User: Which surface of the bacterial ferredoxin Fer does this antibody Fv cover?

Target: MKILFHRSKCIGCNYCVEQAPQRWQMSRRDGKCVLVGGRLKGTMHQADVGEEERESVERAASVCPVKIIRIAR

Starting design: VH: EVQLVESGGSVVQPGRALRLSCAASGITVSDYNMYWVRQAPGKGLEWLGYIRLNDDDTYYADSVKGRFTISRDNSKNTLYLQMNSLRIEDTAVYYCAKDVTRGGPPKFAMDVWGQGTTVTVSS VL: QSVLTQPRSVSGSPGQSVTISCTGTSSDLRAGYKVSWYQQHPGKAPKFMIYDNSKRPSGVPDRFSGSKSGNTASLIISGLQAEDEADYYCSSLGGGGTLVFGGGTQLTVL

The predicted pose of the binder on its target:
Amino acid sequence: MKILFHRSKCIGCNYCVEQAPQRWQMSRRDGKCVLVGGRLKGTMHQADVGEEERESVERAASVCPVKIIRIAR
Amino acid sequence: EVQLVESGGSVVQPGRALRLSCAASGITVSDYNMYWVRQAPGKGLEWLGYIRLNDDDTYYADSVKGRFTISRDNSKNTLYLQMNSLRIEDTAVYYCAKDVTRGGPPKFAMDVWGQGTTVTVSS
Amino acid sequence: QSVLTQPRSVSGSPGQSVTISCTGTSSDLRAGYKVSWYQQHPGKAPKFMIYDNSKRPSGVPDRFSGSKSGNTASLIISGLQAEDEADYYCSSLGGGGTLVFGGGTQLTVL
Repeated sequence: MKILFHRSKCIGCNYCVEQAPQRWQMSRRDGKCVLVGGRLKGTMHQADVGEEERESVERAASVCPVKIIRIAR
Repeated sequence: EVQLVESGGSVVQPGRALRLSCAASGITVSDYNMYWVRQAPGKGLEWLGYIRLNDDDTYYADSVKGRFTISRDNSKNTLYLQMNSLRIEDTAVYYCAKDVTRGGPPKFAMDVWGQGTTVTVSS
Repeated sequence: QSVLTQPRSVSGSPGQSVTISCTGTSSDLRAGYKVSWYQQHPGKAPKFMIYDNSKRPSGVPDRFSGSKSGNTASLIISGLQAEDEADYYCSSLGGGGTLVFGGGTQLTVL
């Protein structure tokens, strides 16, 4: 599956890290989440990840208060 | 001892502007996410907005968005609330508060509050 | 019109326990969102009582406890004392990255 993340809109709440700590980490530099293995394409950070992570990534997307995590196919 | 002291509250007419200050001691204000909260007479607490410690980005409640601006002067260890286009419903005690977390992600939990400063908007 | 709903008032006698509920609208308090609780005596600033749903700051008596289940958070006050008579507010992160307070609950100790 492909994860899309609009990092510039992140408010830094840490909730995505709590749900999927293998995929999300807080940057100490700007206080926003980093998509582990992500690459910036246009305005979106993107990563291709295995289906075993689907449940935790779905929880991270659901808990994000600004709705900036999306799963694409 | 951590202390926050609000000042600048006064009686003003509708449509006017006012700037509130929140002087901090015992902490460095730039190490924390900082909040403004108000309470109208006889009413509950209303969150107004906050300023991020990392990049000074600001977020506001819909009731004040476009009229109120939060800022910080690190050289004076002071948080500000600029209030423009004041309305009668802005009459309240205004509090500043700090996030419990130093230097990290906010918990949106306000462990130290100031004593408040009173703003009255009347004609 | 708070996103977080609290009872307007609760009462109890000295030594009893009371529970103050805080219910979110539209899943606001589901598994990811954390709740804080504040106590406010008349004419005073709010006091920090509970955060992260159930954590008690230093100096808060252990008769104050918090929990969250589903879309409802609870503040439980056991062994009620006269000084517990106050207003109590819950708070949480809401939609769009905003913070919300509940409408407040007036606790009376009879």

Expert: It covers a mostly loop-built patch: target Ile11 to Tyr15, Glu18, Met26 to Lys32, and Val63 to Lys67. Binder residues are marked VH or VL, and numbering is sequential along each chain. All structures and binding outcomes here are computed predictions, not measurements.

User: Is the binder improved by VH R52V with VL G96L?

Expert: It appears not; predicted binding worsens sharply. In the parent sequence, meaning the best design so far, VH Arg52 in CDR-H2 hydrogen-bonds to the backbone of target Ile11 and Asp30. VL Gly96 in CDR-L3 bonds backbone to backbone with target Pro65. Valine cannot replace arginine's bonds, and leucine may distort its loop, but the variant has no reliable pose to confirm either.

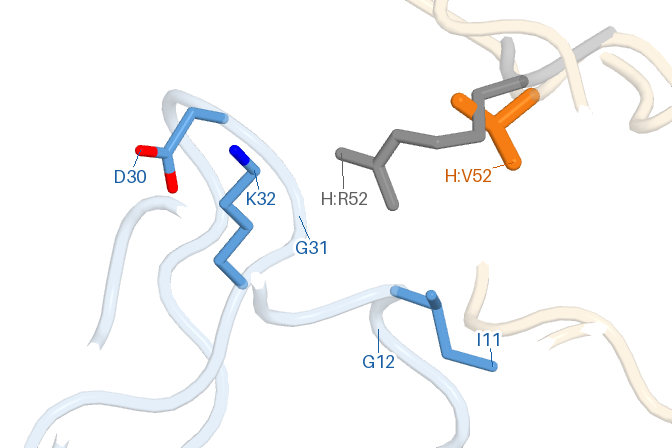
VH R52V overlaid on the parent pose near target Ile11 and Asp30, with the old side chain gray, the new orange and target residues blue. Throughout, dashed lines are the polar contacts of just the one model drawn; the discussion ignores those that don't recur across predictions.

User: Would you expect VH R52L with VL Y33W to destabilise the complex?

Expert: Yes, it is likely destabilised. VL Tyr33 in CDR-L1 rests against target Tyr15, Val63 and Pro65, where tryptophan may be too large, and leucine lacks arginine's hydrogen-bond donors. The variant's placement is uncertain, so both explanations are tentative.

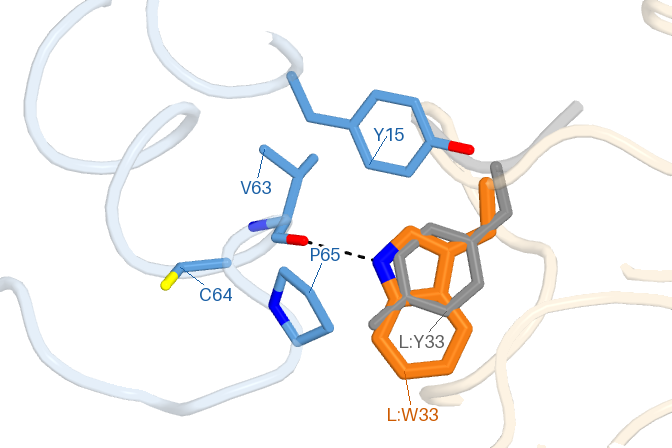
VL Y33W beside target Tyr15, Val63 and Pro65.

User: What do VL G32S and L93N do to affinity?

Expert: They greatly reduce predicted affinity. VL Gly32 only grazes target Tyr15, Gln19 and Val63, while VL Leu93 lies against the rings of target Tyr15 and Pro65. Polar asparagine probably suits those rings poorly, though serine may share the blame, and no dependable pose emerges.

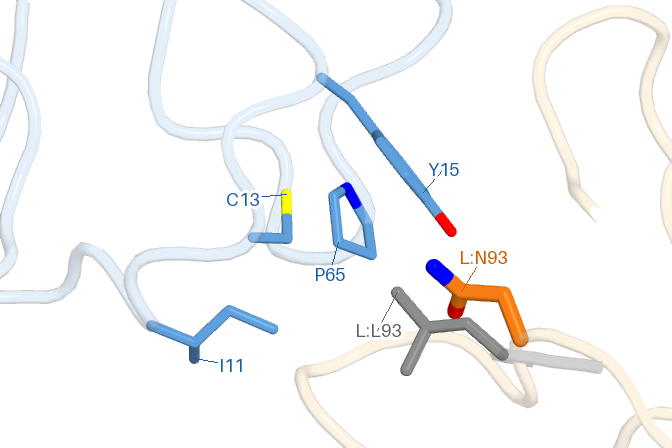
VL L93N overlaid on the parent pose near target Tyr15 and Pro65.

User: Can a variant with VH R52F and P105N out-bind the parent sequence?

Expert: No, it roughly ties in the prediction, so the parent sequence stays. VH Phe52 trades arginine's hydrogen bonds for packing against target Ile11 and Lys32. In CDR-H3, VH Asn105 keeps proline's contact with target Asn14, loses Met26 and bonds to the Cys13 backbone. These gains and losses, with others nearby, may cancel.

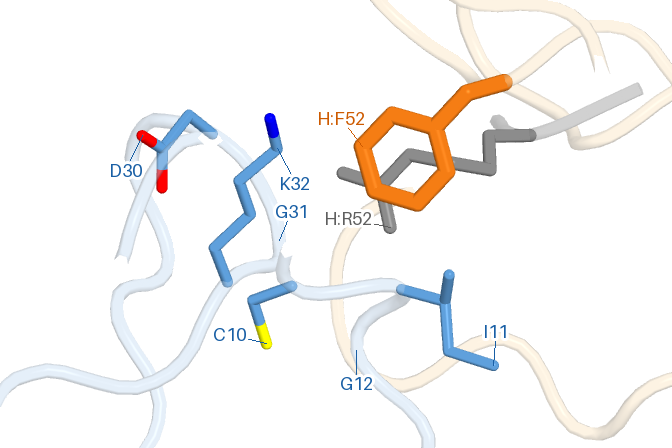
VH R52F beside target Ile11, Asp30 and Lys32.

User: Do VL G95D and G97A improve the binder?

Expert: It appears so; predicted binding improves, and both mutations are carried forward. VL Ala97 packs against target Ile11, which glycine only brushed, plausibly burying more hydrophobic surface. VL Asp95 still skims target Pro65 and brings a negative charge near Lys67. Either could outweigh the contact VL Tyr33 loses with target Pro65.

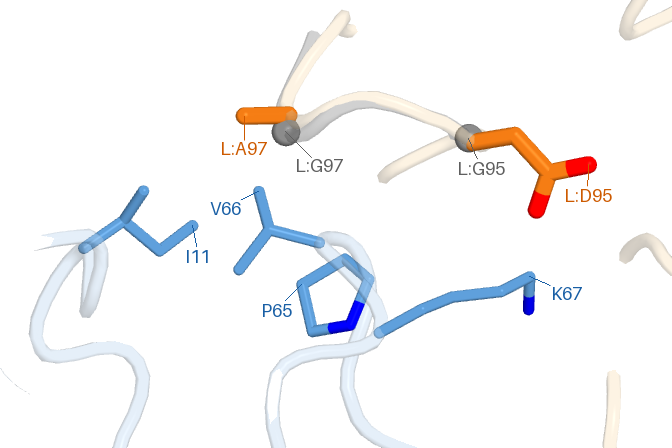
VL G95D and G97A near target Ile11, Pro65 and Lys67.

User: Should VH Y59F with P105T destabilise the complex?

Expert: Yes, modelled stability falls. VH Phe59 touches target Ile11 as tyrosine did, while VH Thr105 keeps target Asn14 but loses Met26. Other contacts shift too, and VL Tyr33 loses a bond to the backbone of target Val63, so the cost may be spread out.

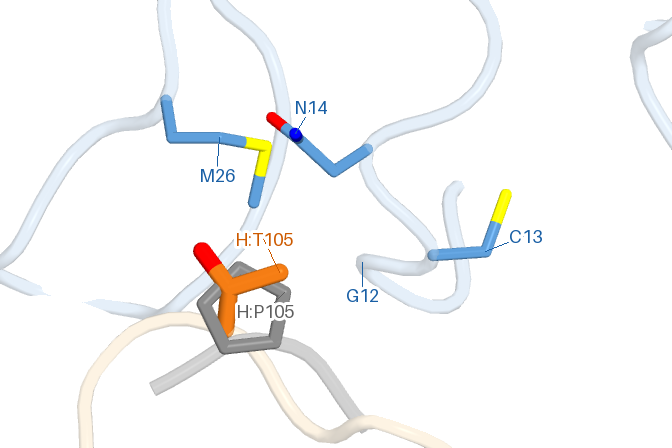
VH P105T beside target Asn14 and Met26.

User: How do VH R52L and VL A97G affect affinity?

Expert: They are predicted to reduce it. VH Leu52 touches target Ile11 but gives up arginine's backbone bonds, and VL Gly97 lacks the methyl group that met the same isoleucine. Both losses may matter.

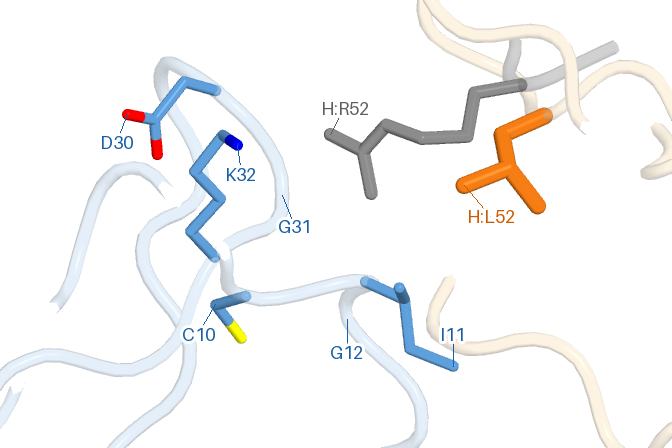
VH R52L beside target Ile11 and Asp30.

User: Can VH L53W with N54K out-bind the parent sequence?

Expert: Yes, it is predicted to, and both mutations are kept. VH Asn54 rested on target Asp30; the longer lysine also reaches Arg29 and hydrogen-bonds to the Arg28 backbone. VH Trp53 just grazes target Gly31, whereas leucine had no stable contact. Lysine's reach is a plausible explanation, but this trial does not separate the two.

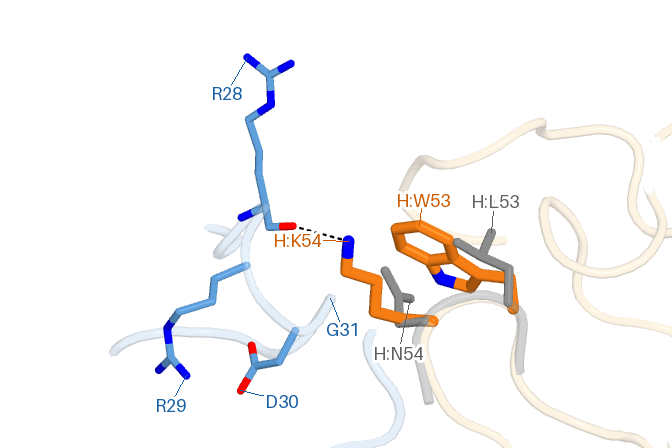
VH L53W and N54K along target Arg28 to Gly31.

User: Is the binder improved by VH P105A with VL R30S?

Expert: It appears not; computed binding worsens. VH Ala105 loses proline's packing against target Asn14 and Met26. VL Ser30 loses arginine's bond to the backbone of target Ser62, probably because it is too short.

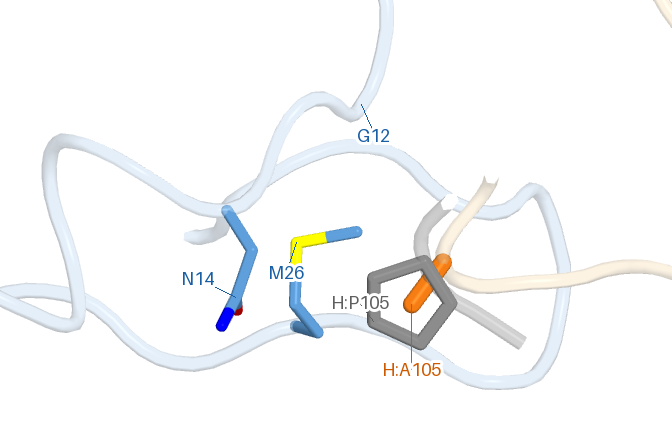
VH P105A beside target Gly12, Asn14 and Met26.

User: Would you expect VH K54S with Y59L to destabilise the complex?

Expert: Yes, the predicted destabilisation is large. Serine lacks lysine's reach along target Arg28 to Asp30, and leucine removes the aromatic ring lying on target Ile11. That reasoning rests on the old contacts, since the variant cannot be placed reliably.

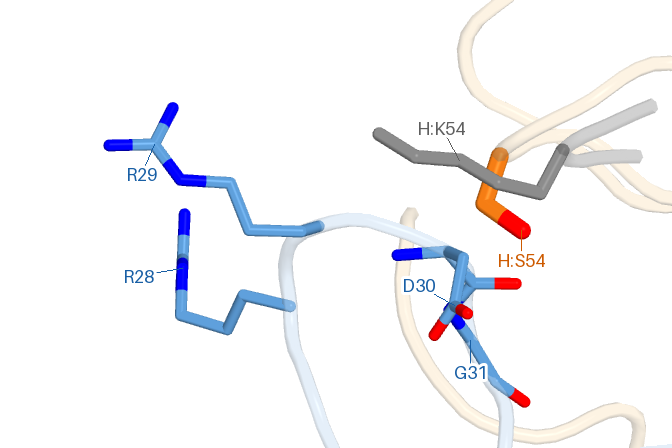
VH K54S near target Arg28, Arg29 and Asp30.

User: What do VL D95G and A97G do to affinity?

Expert: They sharply reduce expected affinity. Restoring both glycines removes the packing against target Ile11 and the charge near Lys67, and may loosen CDR-L3. This agrees with the pair's earlier benefit.

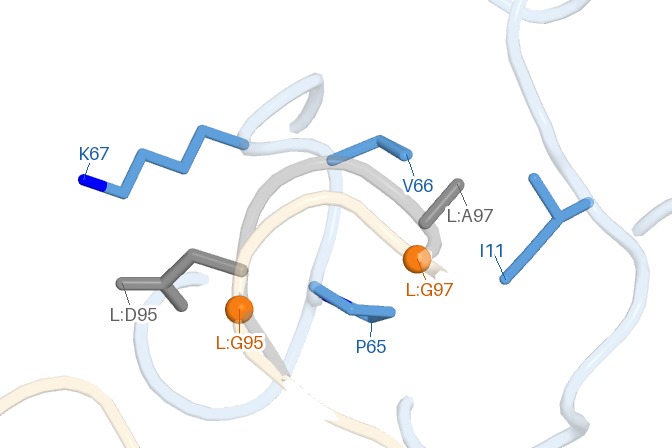
VL D95G and A97G near target Ile11, Pro65 and Lys67.

User: Can VH D57E with VL G32I out-bind the parent sequence?

Expert: No, it falls far short in the prediction. Both positions previously made only glancing contact. Now VH Glu57 forms a salt bridge with target Lys32 and VL Ile32 meets target Val63, while VL Lys34 loses its packing against target Tyr15. These contacts do not explain so large a drop; perhaps CDR-L1 needs glycine's backbone freedom.

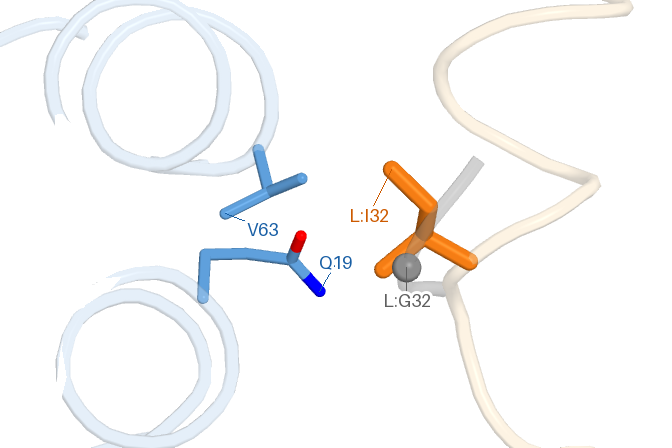
VL G32I beside target Gln19 and Val63.

User: Does VH D56G with VL A97P improve the binder?

Expert: It appears so; modelled binding improves, and both join the parent sequence. VL Pro97 keeps alanine's contact with target Ile11 and adds Val66, and its ring may stiffen the loop. VH Arg52 also gains packing against target Ile11. VH position 56 has no lasting contact either way, though it could contribute indirectly.

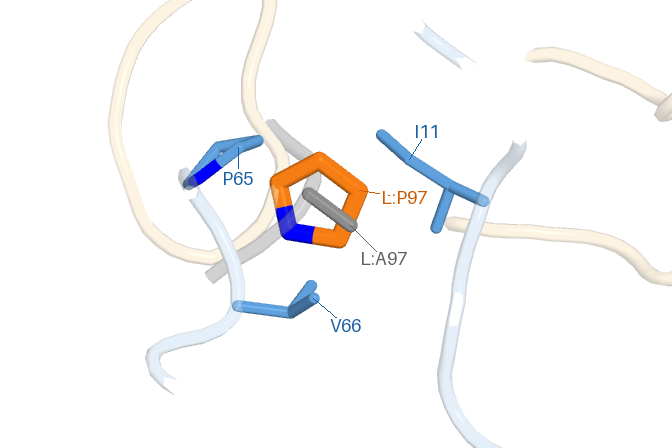
VL A97P beside target Ile11, Pro65 and Val66.

User: Would VH R52T with K54L destabilise the complex?

Expert: Yes, severely, according to the prediction. VH Arg52 now lies against target Ile11 and Lys32 and bonds to the Asp30 and Gly31 backbone; threonine keeps none of this. VH Leu54 touches target Asp30 just as lysine does in this parent, so losing arginine seems the likelier cause.

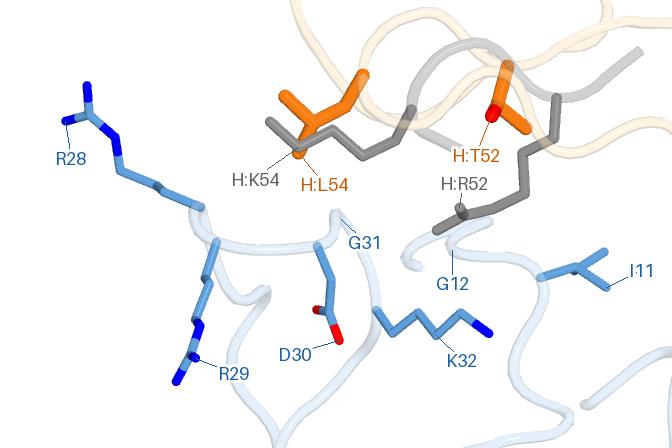
VH R52T and K54L near target Ile11 and Arg28 to Lys32.

User: What happens to affinity with VH V29I and VL P97G?

Expert: It is predicted to fall. VL Gly97 only brushes target Ile11 and Val66, where proline packed, and a salt bridge between VL Asp95 and target Lys67 disappears. VH position 29, in CDR-H1, has no consistent contact before or after, which suggests the loss arises in CDR-L3.

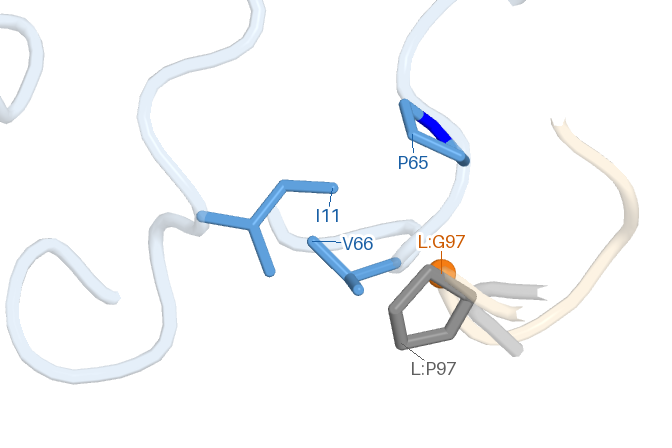
VL P97G beside target Ile11, Pro65 and Val66.

User: Can VH P105S with VL G94L out-bind the parent sequence?

Expert: No, its computed binding falls far short. VH Ser105 keeps target Asn14 but loses Met26, and VL Leu94 skims target Pro65 as glycine did. The contacts hardly account for the size of the loss; altered loop shapes might.

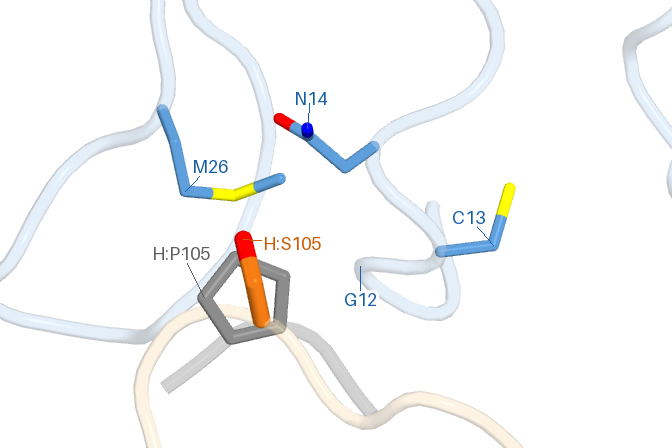
VH P105S beside target Asn14 and Met26.

User: Is the binder improved by VH V29I with VL P97A?

Expert: It appears not; predicted binding worsens. VL Ala97 holds target Ile11 but loses Val66, and VH Arg52 stops packing against target Ile11. This supports proline at VL 97, although VH Ile29, again without stable contact, accompanies both of its replacements and cannot be ruled out.

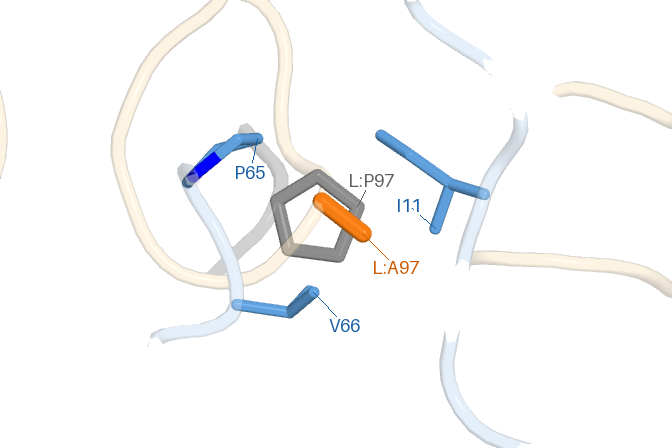
VL P97A beside target Ile11, Pro65 and Val66.

User: Which design is best overall?

Expert: It carries VH L53W, N54K and D56G with VL G95D and G97P. It is predicted to bind far better than the start, with moderate confidence in the modelled interface.

Final design: VH: EVQLVESGGSVVQPGRALRLSCAASGITVSDYNMYWVRQAPGKGLEWLGYIRWKDGDTYYADSVKGRFTISRDNSKNTLYLQMNSLRIEDTAVYYCAKDVTRGGPPKFAMDVWGQGTTVTVSS VL: QSVLTQPRSVSGSPGQSVTISCTGTSSDLRAGYKVSWYQQHPGKAPKFMIYDNSKRPSGVPDRFSGSKSGNTASLIISGLQAEDEADYYCSSLGDGPTLVFGGGTQLTVL

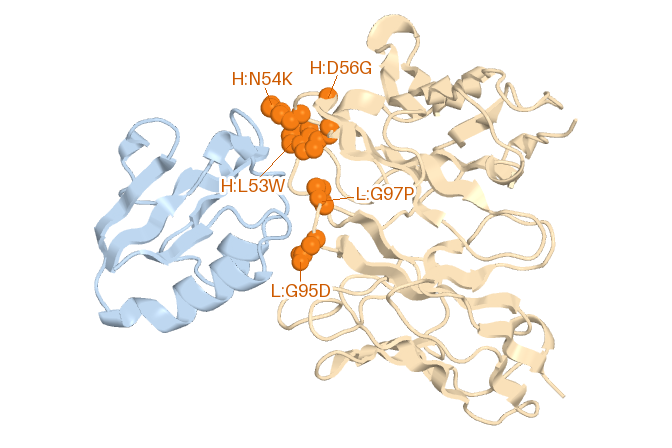
The final complex, with the target pale blue, the binder pale orange and side chains that differ from the start as orange spheres.

User: What does this target want from a binder?

Expert: The predictions favor nonpolar cover for target Ile11, supplied by VH Tyr59 and by VL Pro97, which also reaches target Val66. Along target Arg28 to Lys32 they favor long hydrogen-bond donors, VH Arg52 and Lys54. VH Pro105 suits target Asn14 and Met26, and acidic VL Asp95 complements target Lys67.

Among the retained residues, VL Tyr33 and Leu93 together cover target Tyr15, Val63 and Pro65. VH Phe108 meets target Cys13 and VL Lys34 pairs with target Glu18, though no trial varies those two.

Because the mutations come in pairs, single-position rules remain inferences. Still, the predictions argue against valine, leucine or threonine at VH 52, against alanine, serine or threonine at VH 105, and against glycine at VL 97. They also favor keeping the glycines at VL 32, 94 and 96, where every larger side chain tried accompanies a large predicted loss.